# Substitutions in a minibinder against a dihydrodipicolinate synthase family protein

The target was a dihydrodipicolinate synthase family protein from Streptosporangiaceae.

Target sequence: MRQLAEVATIVAAAGATADWLYHLKGEMCALRVIKEGVISVPVMIPADPDRDPELFREALKRLEAVVERMSQ

Starting binder sequence: DRERREFFRLLQQTMEELLRNPEALEDEHTMGNVLDMINYAISIASSEEVARELRSLRDELKEAFEKAKEDFEKYRGEFERLLRELVRVARENA

This is the structural model for those sequences.
């Protein structure tokens, strides 16, 4: 949904792919970013960005930092 | 319930991977991701005993991270010990 689109945009912009590891009903998801054979530590993303928008924004910032580091 | 066990298996796997490369924890974003996983594990823990143990390990990990900022190698052993404890707790709850 909206969460997936934003995640996909960030990961794709880095030339990476997302591997979704864990989905909870209405709680949290976990994914790994994979780029050029390097695999990130799982990133926790709220499943519903509307339940806690601040937590979701923080999660996206953390995802962005992960992909940025992998680009170096 | 099945979902809880699956998450603890993911936690175990992640901690084992970090044991093979503990210097990854020098990165504040990697540490943040790890703490997010532990906090979620606390929220879904099957008992208060498990939650208390996870909170204690989380707090020790945060403390080790702050201390390690000036010299990671000095605290590498402490990170490894804490990661091993997290592996044990995760395995017991997977």
């Amino acid at each position: 949904m909206r969460q997936l689109a934003e995640v996909a945009t960030i990961v794709a912009a880095a030339g990476a792919t997302a591997d979704w590891l864990y989905h909870l009903k209405g709680e949290m998801c976990a994914l790994r970013v994979i780029k050029e054979g390097v695999i990130s530590v799982p990133v926790m993303i709220p499943a519903d960005p509307d339940r806690d928008p601040e937590l979701f924004r923080e999660a996206l910032k953390r995802l962005e930092a992960v992909v940025e580091r992998m680009s170096q | 319930d099945r979902e809880r066990r699956e998450f603890f298996r993911l936690l175990q796997q992640t901690m084992e991977e970090l044991l093979r490369n503990p210097e990854a924890l020098e990165d504040e974003h990697t540490m943040g991701n790890v703490l997010d996983m532990i906090n979620y594990a606390i929220s879904i823990a099957s008992s208060e005993e498990v939650a208390r143990e996870l909170r204690s390990l989380r707090d020790e990990l945060k403390e080790a991270f702050e201390k390690a900022k000036e010299d990671f190698e000095k605290y590498r052993g402490e990170f490894e010990r804490l990661l091993r404890e997290l592996v044990r707790v995760a395995r017991e709850n997977a």

Every structure described here, and every gain, loss or tie in binding, was estimated by computation rather than measured.

## 1. E3Q/D36R

Swapping in E3Q/D36R was predicted to weaken binding, so the starting sequence remained the working design. Binder E3 had made a backbone hydrogen bond to target Y22, while binder D36 had touched target M44 and formed a salt bridge with target R62. The variant could not be placed reliably. Two facing arginines may have repelled each other, though neither substitution was tested alone.

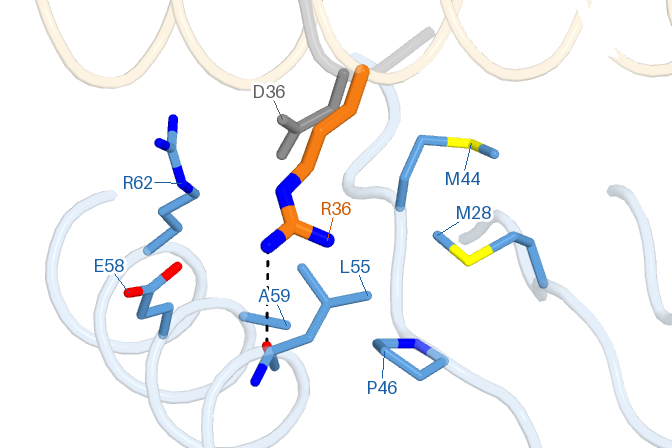
D36R is shown near target M44 and R62, with the old side chain in gray, the new one in orange and target residues in blue. Only one of the repeated predictions is pictured each time, with dashes for its possible hydrogen bonds; some don't hold up in repeat predictions, and the text doesn't count them.

## 2. Q13I/E17D/H29D

Q13I/E17D/H29D appeared detrimental to predicted binding. Binder Q13 had only grazed target R32, but E17 had formed a salt bridge with it, and binder H29 had rested against target A65. No dependable complex emerged. Aspartate keeps glutamate's charge on a shorter arm, so insufficient reach toward R32 was one possible cause.

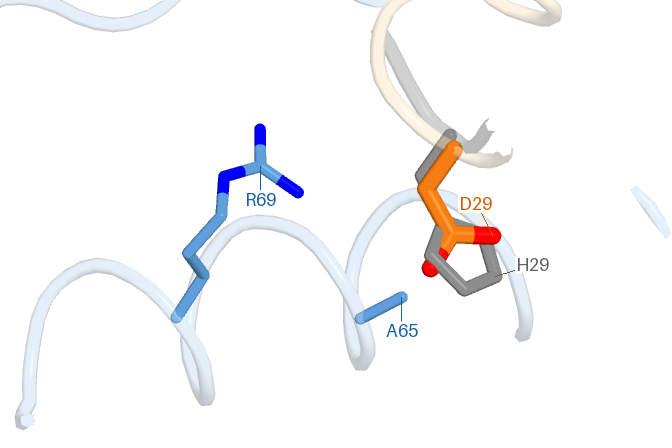
H29D is shown with target A65 and R69.

## 3. E3L/E17M/Y40M

The modelled interaction suffered greatly with E3L/E17M/Y40M, and the binder's placement became uncertain. Methionine at binder position 17 could not keep the salt bridge to target R32. The binder also gave up the ring of Y40, which had lain against target L24, M28 and M44. Hydrophobic replacements were evidently not enough, although the cost could not be divided among them.

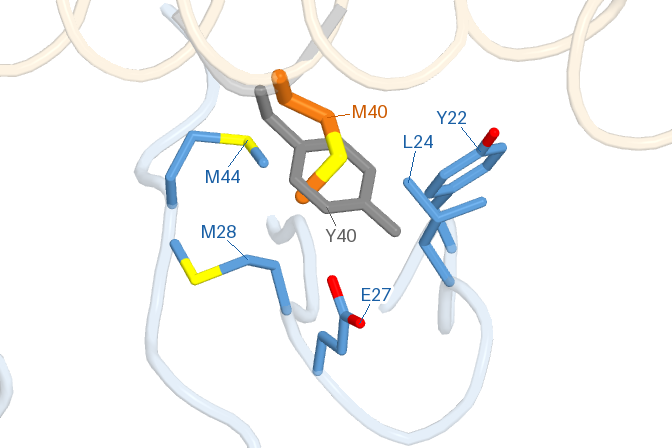
Y40M is shown with target Y22, L24, M28 and M44.

## 4. A24E/H29N

A24E/H29N was flagged as probably tighter in the predictions and became the working design. Binder A24, in helix 2, had made no lasting contact, whereas E24 formed a salt bridge with target R69. Binder N29 kept the contact that histidine had made with target A65. The added charge pair was a plausible source of the gain, but its effect was not isolated.

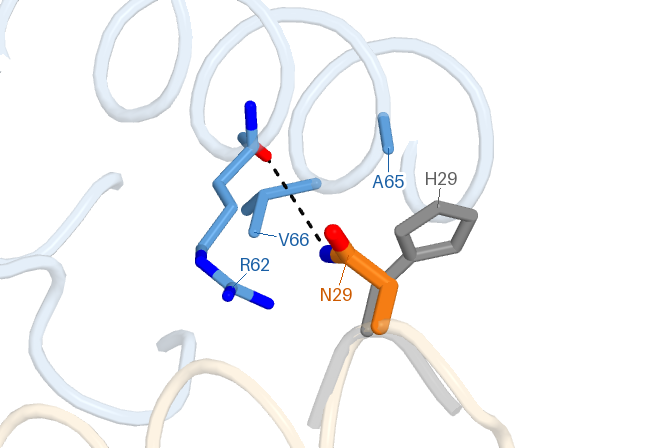
H29N is shown with target R62, A65 and V66.

## 5. E6Q

The E6Q variant was compared with the working design, and its computed binding was judged better, so it was carried forward. In binder helix 1, E6 had only brushed target Y22, while Q6 settled against it. Binder N29 also gained contact with target R62. Glutamine is about the size of glutamate but uncharged, which may have made it easier to shield from water beside an aromatic ring.

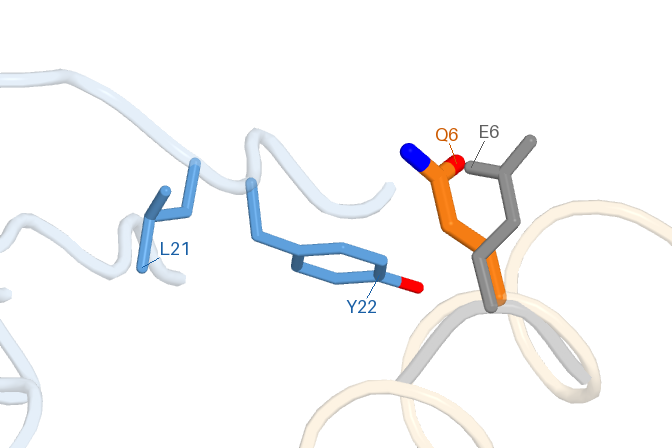
E6Q is shown with target L21 and Y22.

## 6. E3V/N33L

Introducing E3V/N33L was predicted to leave an equally good binder, and the pair was not kept. Binder V3 retained the backbone hydrogen bond to target Y22 and touched target Y22 and L24 in place of K25. Binder L33 added target V41 and V43 to the existing R62 contact, while binder N29 stopped resting against R62. The extra nonpolar contact brought no net advantage.

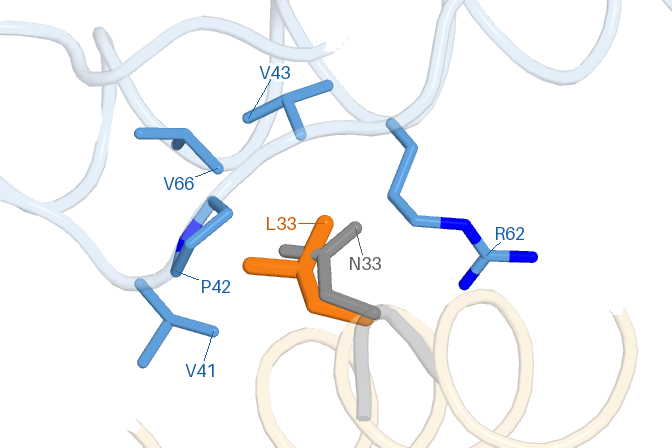
N33L is shown with target V41, V43 and R62.

## 7. Y40H

Y40H appeared harmful to modelled binding, and the working design stood. The smaller ring still met target M28 and M44 but no longer reached L24. Farther away, binder E24 lost its salt bridge to target R69 and binder N29 lost its hold on target R62, though binder N33 gained target V43. In this background, the cost may have come from a shift across the interface.

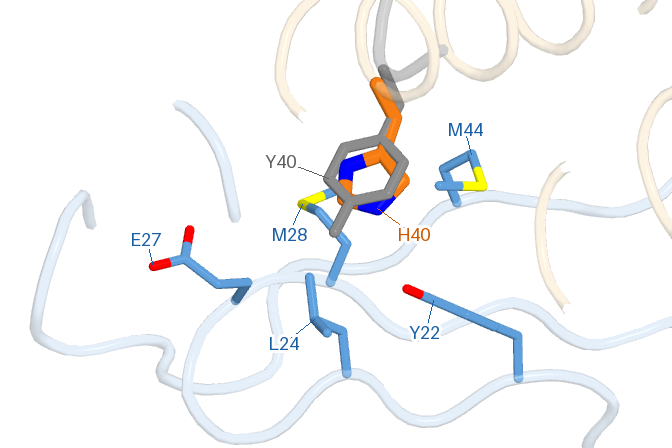
Y40H is shown with target Y22, L24, M28 and M44.

## 8. R20G

The predicted interaction suffered with R20G. Neither residue at binder position 20 touched the target steadily. Binder N29 lost its contacts with target R62, although binder F7, L10 and N33 gained others. Glycine favors helices poorly, so it may have loosened the end of helix 1, an indirect effect that the contacts could not confirm.

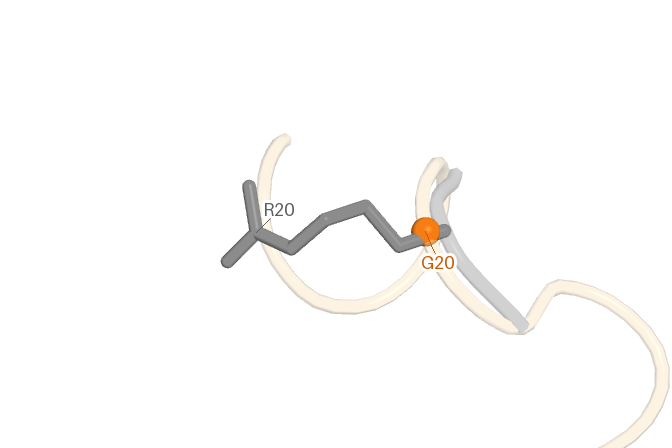
R20G is shown with no target residue near enough to draw.

## 9. Q6E/R20K

Q6E/R20K was flagged by the calculation as probably looser than the working design. Restoring glutamate at binder position 6 removed the contact with target Y22, while binder K20, like arginine, found no steady partner. This agreed with the preference for glutamine in design 5, though lysine may also have contributed.

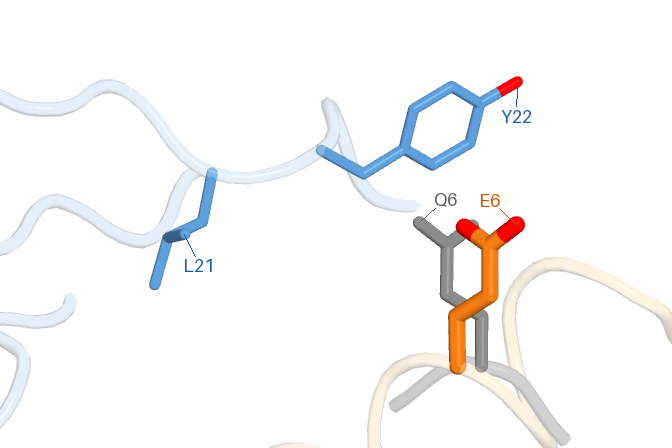
Q6E is shown with target L21 and Y22.

## 10. R4L/E24D/M37H

Set against the working design, R4L/E24D/M37H was judged far worse in computed binding and gave no trustworthy bound structure. Binder R4 had scarcely met target Y22, whereas binder E24 had paired with target R69 and binder M37 had nestled against target P42 and M44. A rigid, polar histidine may have fitted that nonpolar patch poorly, and the shorter acid may have added to the loss.

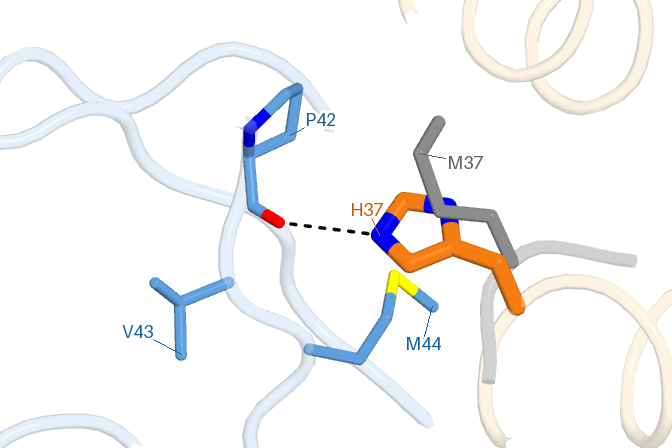
M37H is shown with target P42, V43 and M44.

## 11. F7S

Swapping in F7S was expected to leave a much weaker binder. The ring of binder F7 had spanned target Y22 and M44, whereas serine only skimmed target Y22 and L24. Binder helix 3 also lost contacts with target P42, M44 and R62. Because this substitution came alone, it gave the clearest evidence that a large hydrophobic side chain here helped anchor the interface.

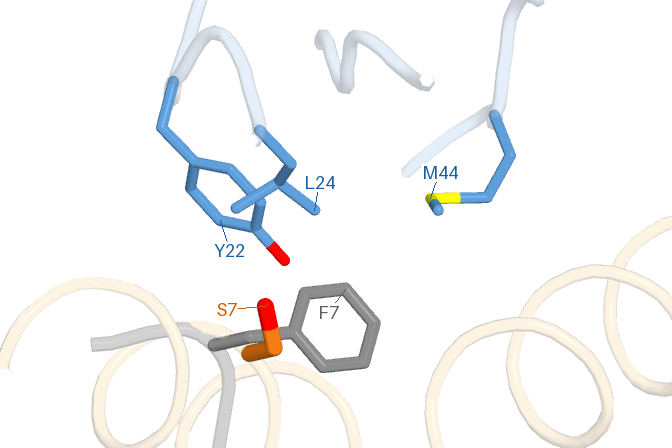
F7S is shown with target Y22, L24 and M44.

## 12. F7M/L10E

F7M/L10E appeared severely detrimental to predicted binding, leaving no clear placement on the target. Binder F7 lost its ring, and binder L10, which had sat against target L21 and P42, became charged. Burying a carboxylate on a nonpolar surface is generally costly, but whether methionine alone could have replaced F7 remained unknown.

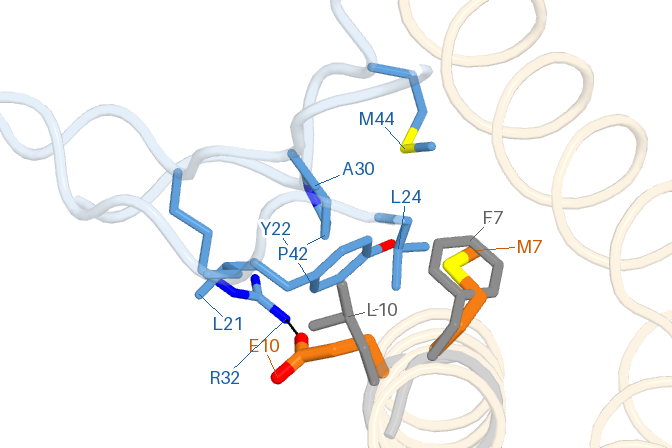
F7M/L10E is shown with target L21, Y22, P42 and M44.

## 13. F7E/E17Y/V34I

The computed interaction suffered heavily with F7E/E17Y/V34I, and the new contacts could not be established. The binder traded its aromatic contact with target Y22 and M44 for a charge and lost the acid that paired with target R32. Binder V34 had been only at the fringe of target V41. The result fitted a need for F7 without singling it out.

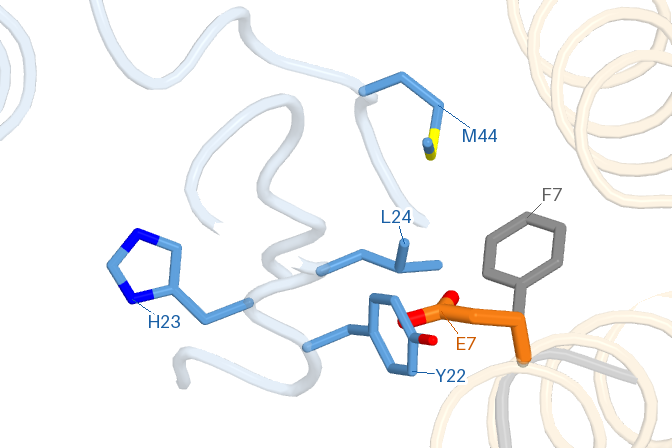
F7E is shown near target Y22, L24 and M44, with the variant overlaid on the earlier design's pose.

## 14. D27W/N33Y

D27W/N33Y was flagged as probably far looser, with no reliable complex predicted. Binder D27, in a loop, had lain against target R69 and formed a salt bridge that tryptophan could not replace. Binder N33 had touched target R62. Since leucine was tolerated there in design 6, the lost charge pair or crowding by the larger rings seemed likelier causes than a need for asparagine.

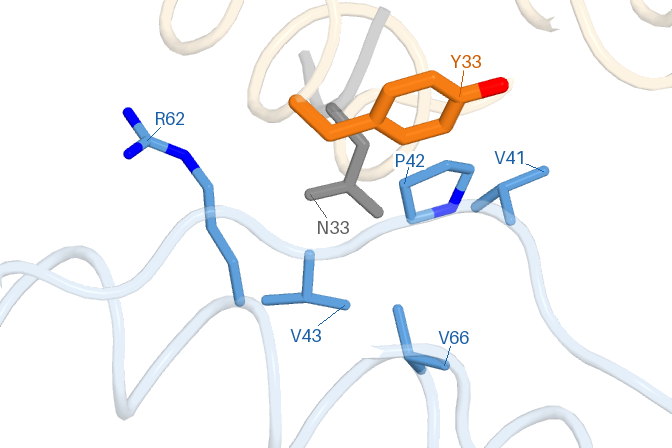
N33Y is shown with target V41, V43, R62 and V66.

## 15. D1S/D36N/Y40H

The predicted binding of D1S/D36N/Y40H was judged far better, and it became the working design. Binder position 1 had no steady contact before or after. Binder N36 stayed against target M44 but gave up the salt bridge to target R62, which now took a new hydrogen bond from binder N29.

Binder H40 lost target L24 and kept M28 and M44, as in design 7, but this time it also leaned on target Y22 and hydrogen-bonded to it. A substitution that had been unfavorable alone thus belonged to a favorable combination.

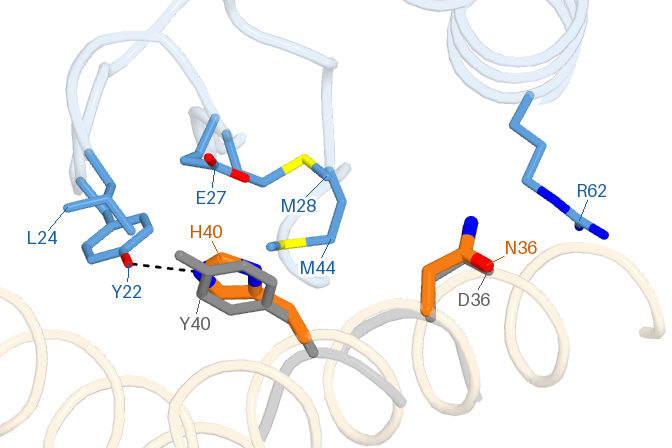
D36N/Y40H is shown with target Y22, M28, M44 and R62.

## 16. N36D

Swapping in N36D was predicted to leave binding about the same, so N36 was retained. Binder D36 kept target M44 and recovered the salt bridge to target R62, while binder N29 lost a hydrogen bond to that arginine, perhaps an even trade. D36N was therefore unlikely to explain the preceding gain. This variant differed from design 7 only by D1S, whose apparent influence no direct contact explained.

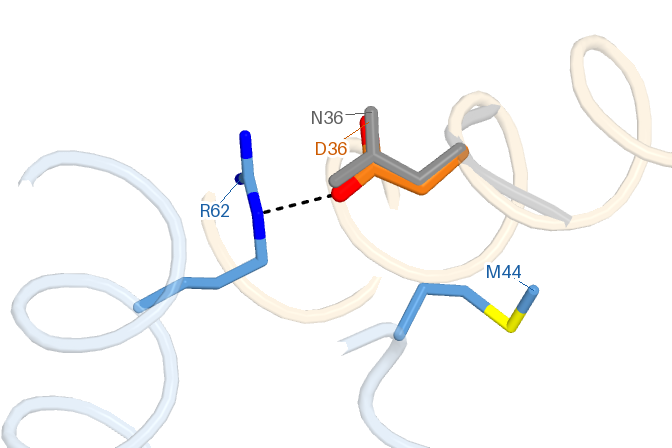
N36D is shown with target M44 and R62.

## The final design and what the target favored

The best design was design 15, which carried D1S/E6Q/A24E/H29N/D36N/Y40H. It had a confidently modelled interface and was predicted to bind far better than the start.

Final binder sequence: SRERRQFFRLLQQTMEELLRNPEELEDENTMGNVLNMINHAISIASSEEVARELRSLRDELKEAFEKAKEDFEKYRGEFERLLRELVRVARENA

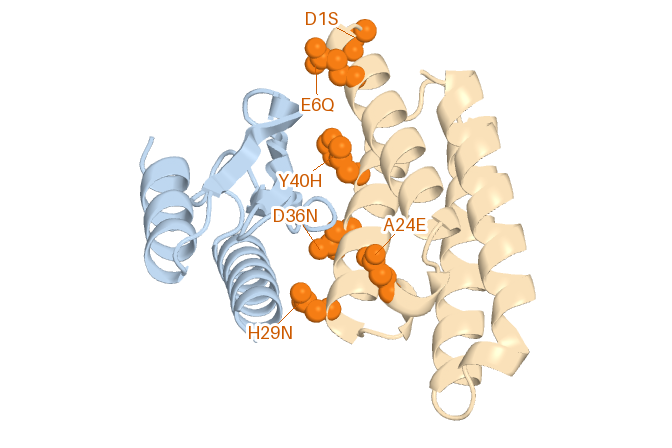
The final complex is shown with the target in pale blue, the binder in pale orange and side chains that differ from the start as orange spheres.

The predictions favored a hydrophobic center on the binder: aromatic F7 against target Y22 and M44, aliphatic L10 against target L21 and P42, and flexible M37 against target P42 and M44. Around it, binder acids E17 and D27 paired with target R32 and R69, respectively. Of these positions, only 7 was tested alone. The salt bridge from binder E24 was not among the final contacts.

Near target Y22, the predictions favored neutral glutamine at binder position 6, and histidine at 40 only alongside other substitutions. Binder N29 supplied hydrogen bonds to target R62, while binder position 36 accepted either asparagine or aspartate.

The predictions disfavored designs that shrank F7, put polar or charged groups in the hydrophobic center, replaced E17 or D27, faced target R62 with another arginine, or placed glycine at binder position 20.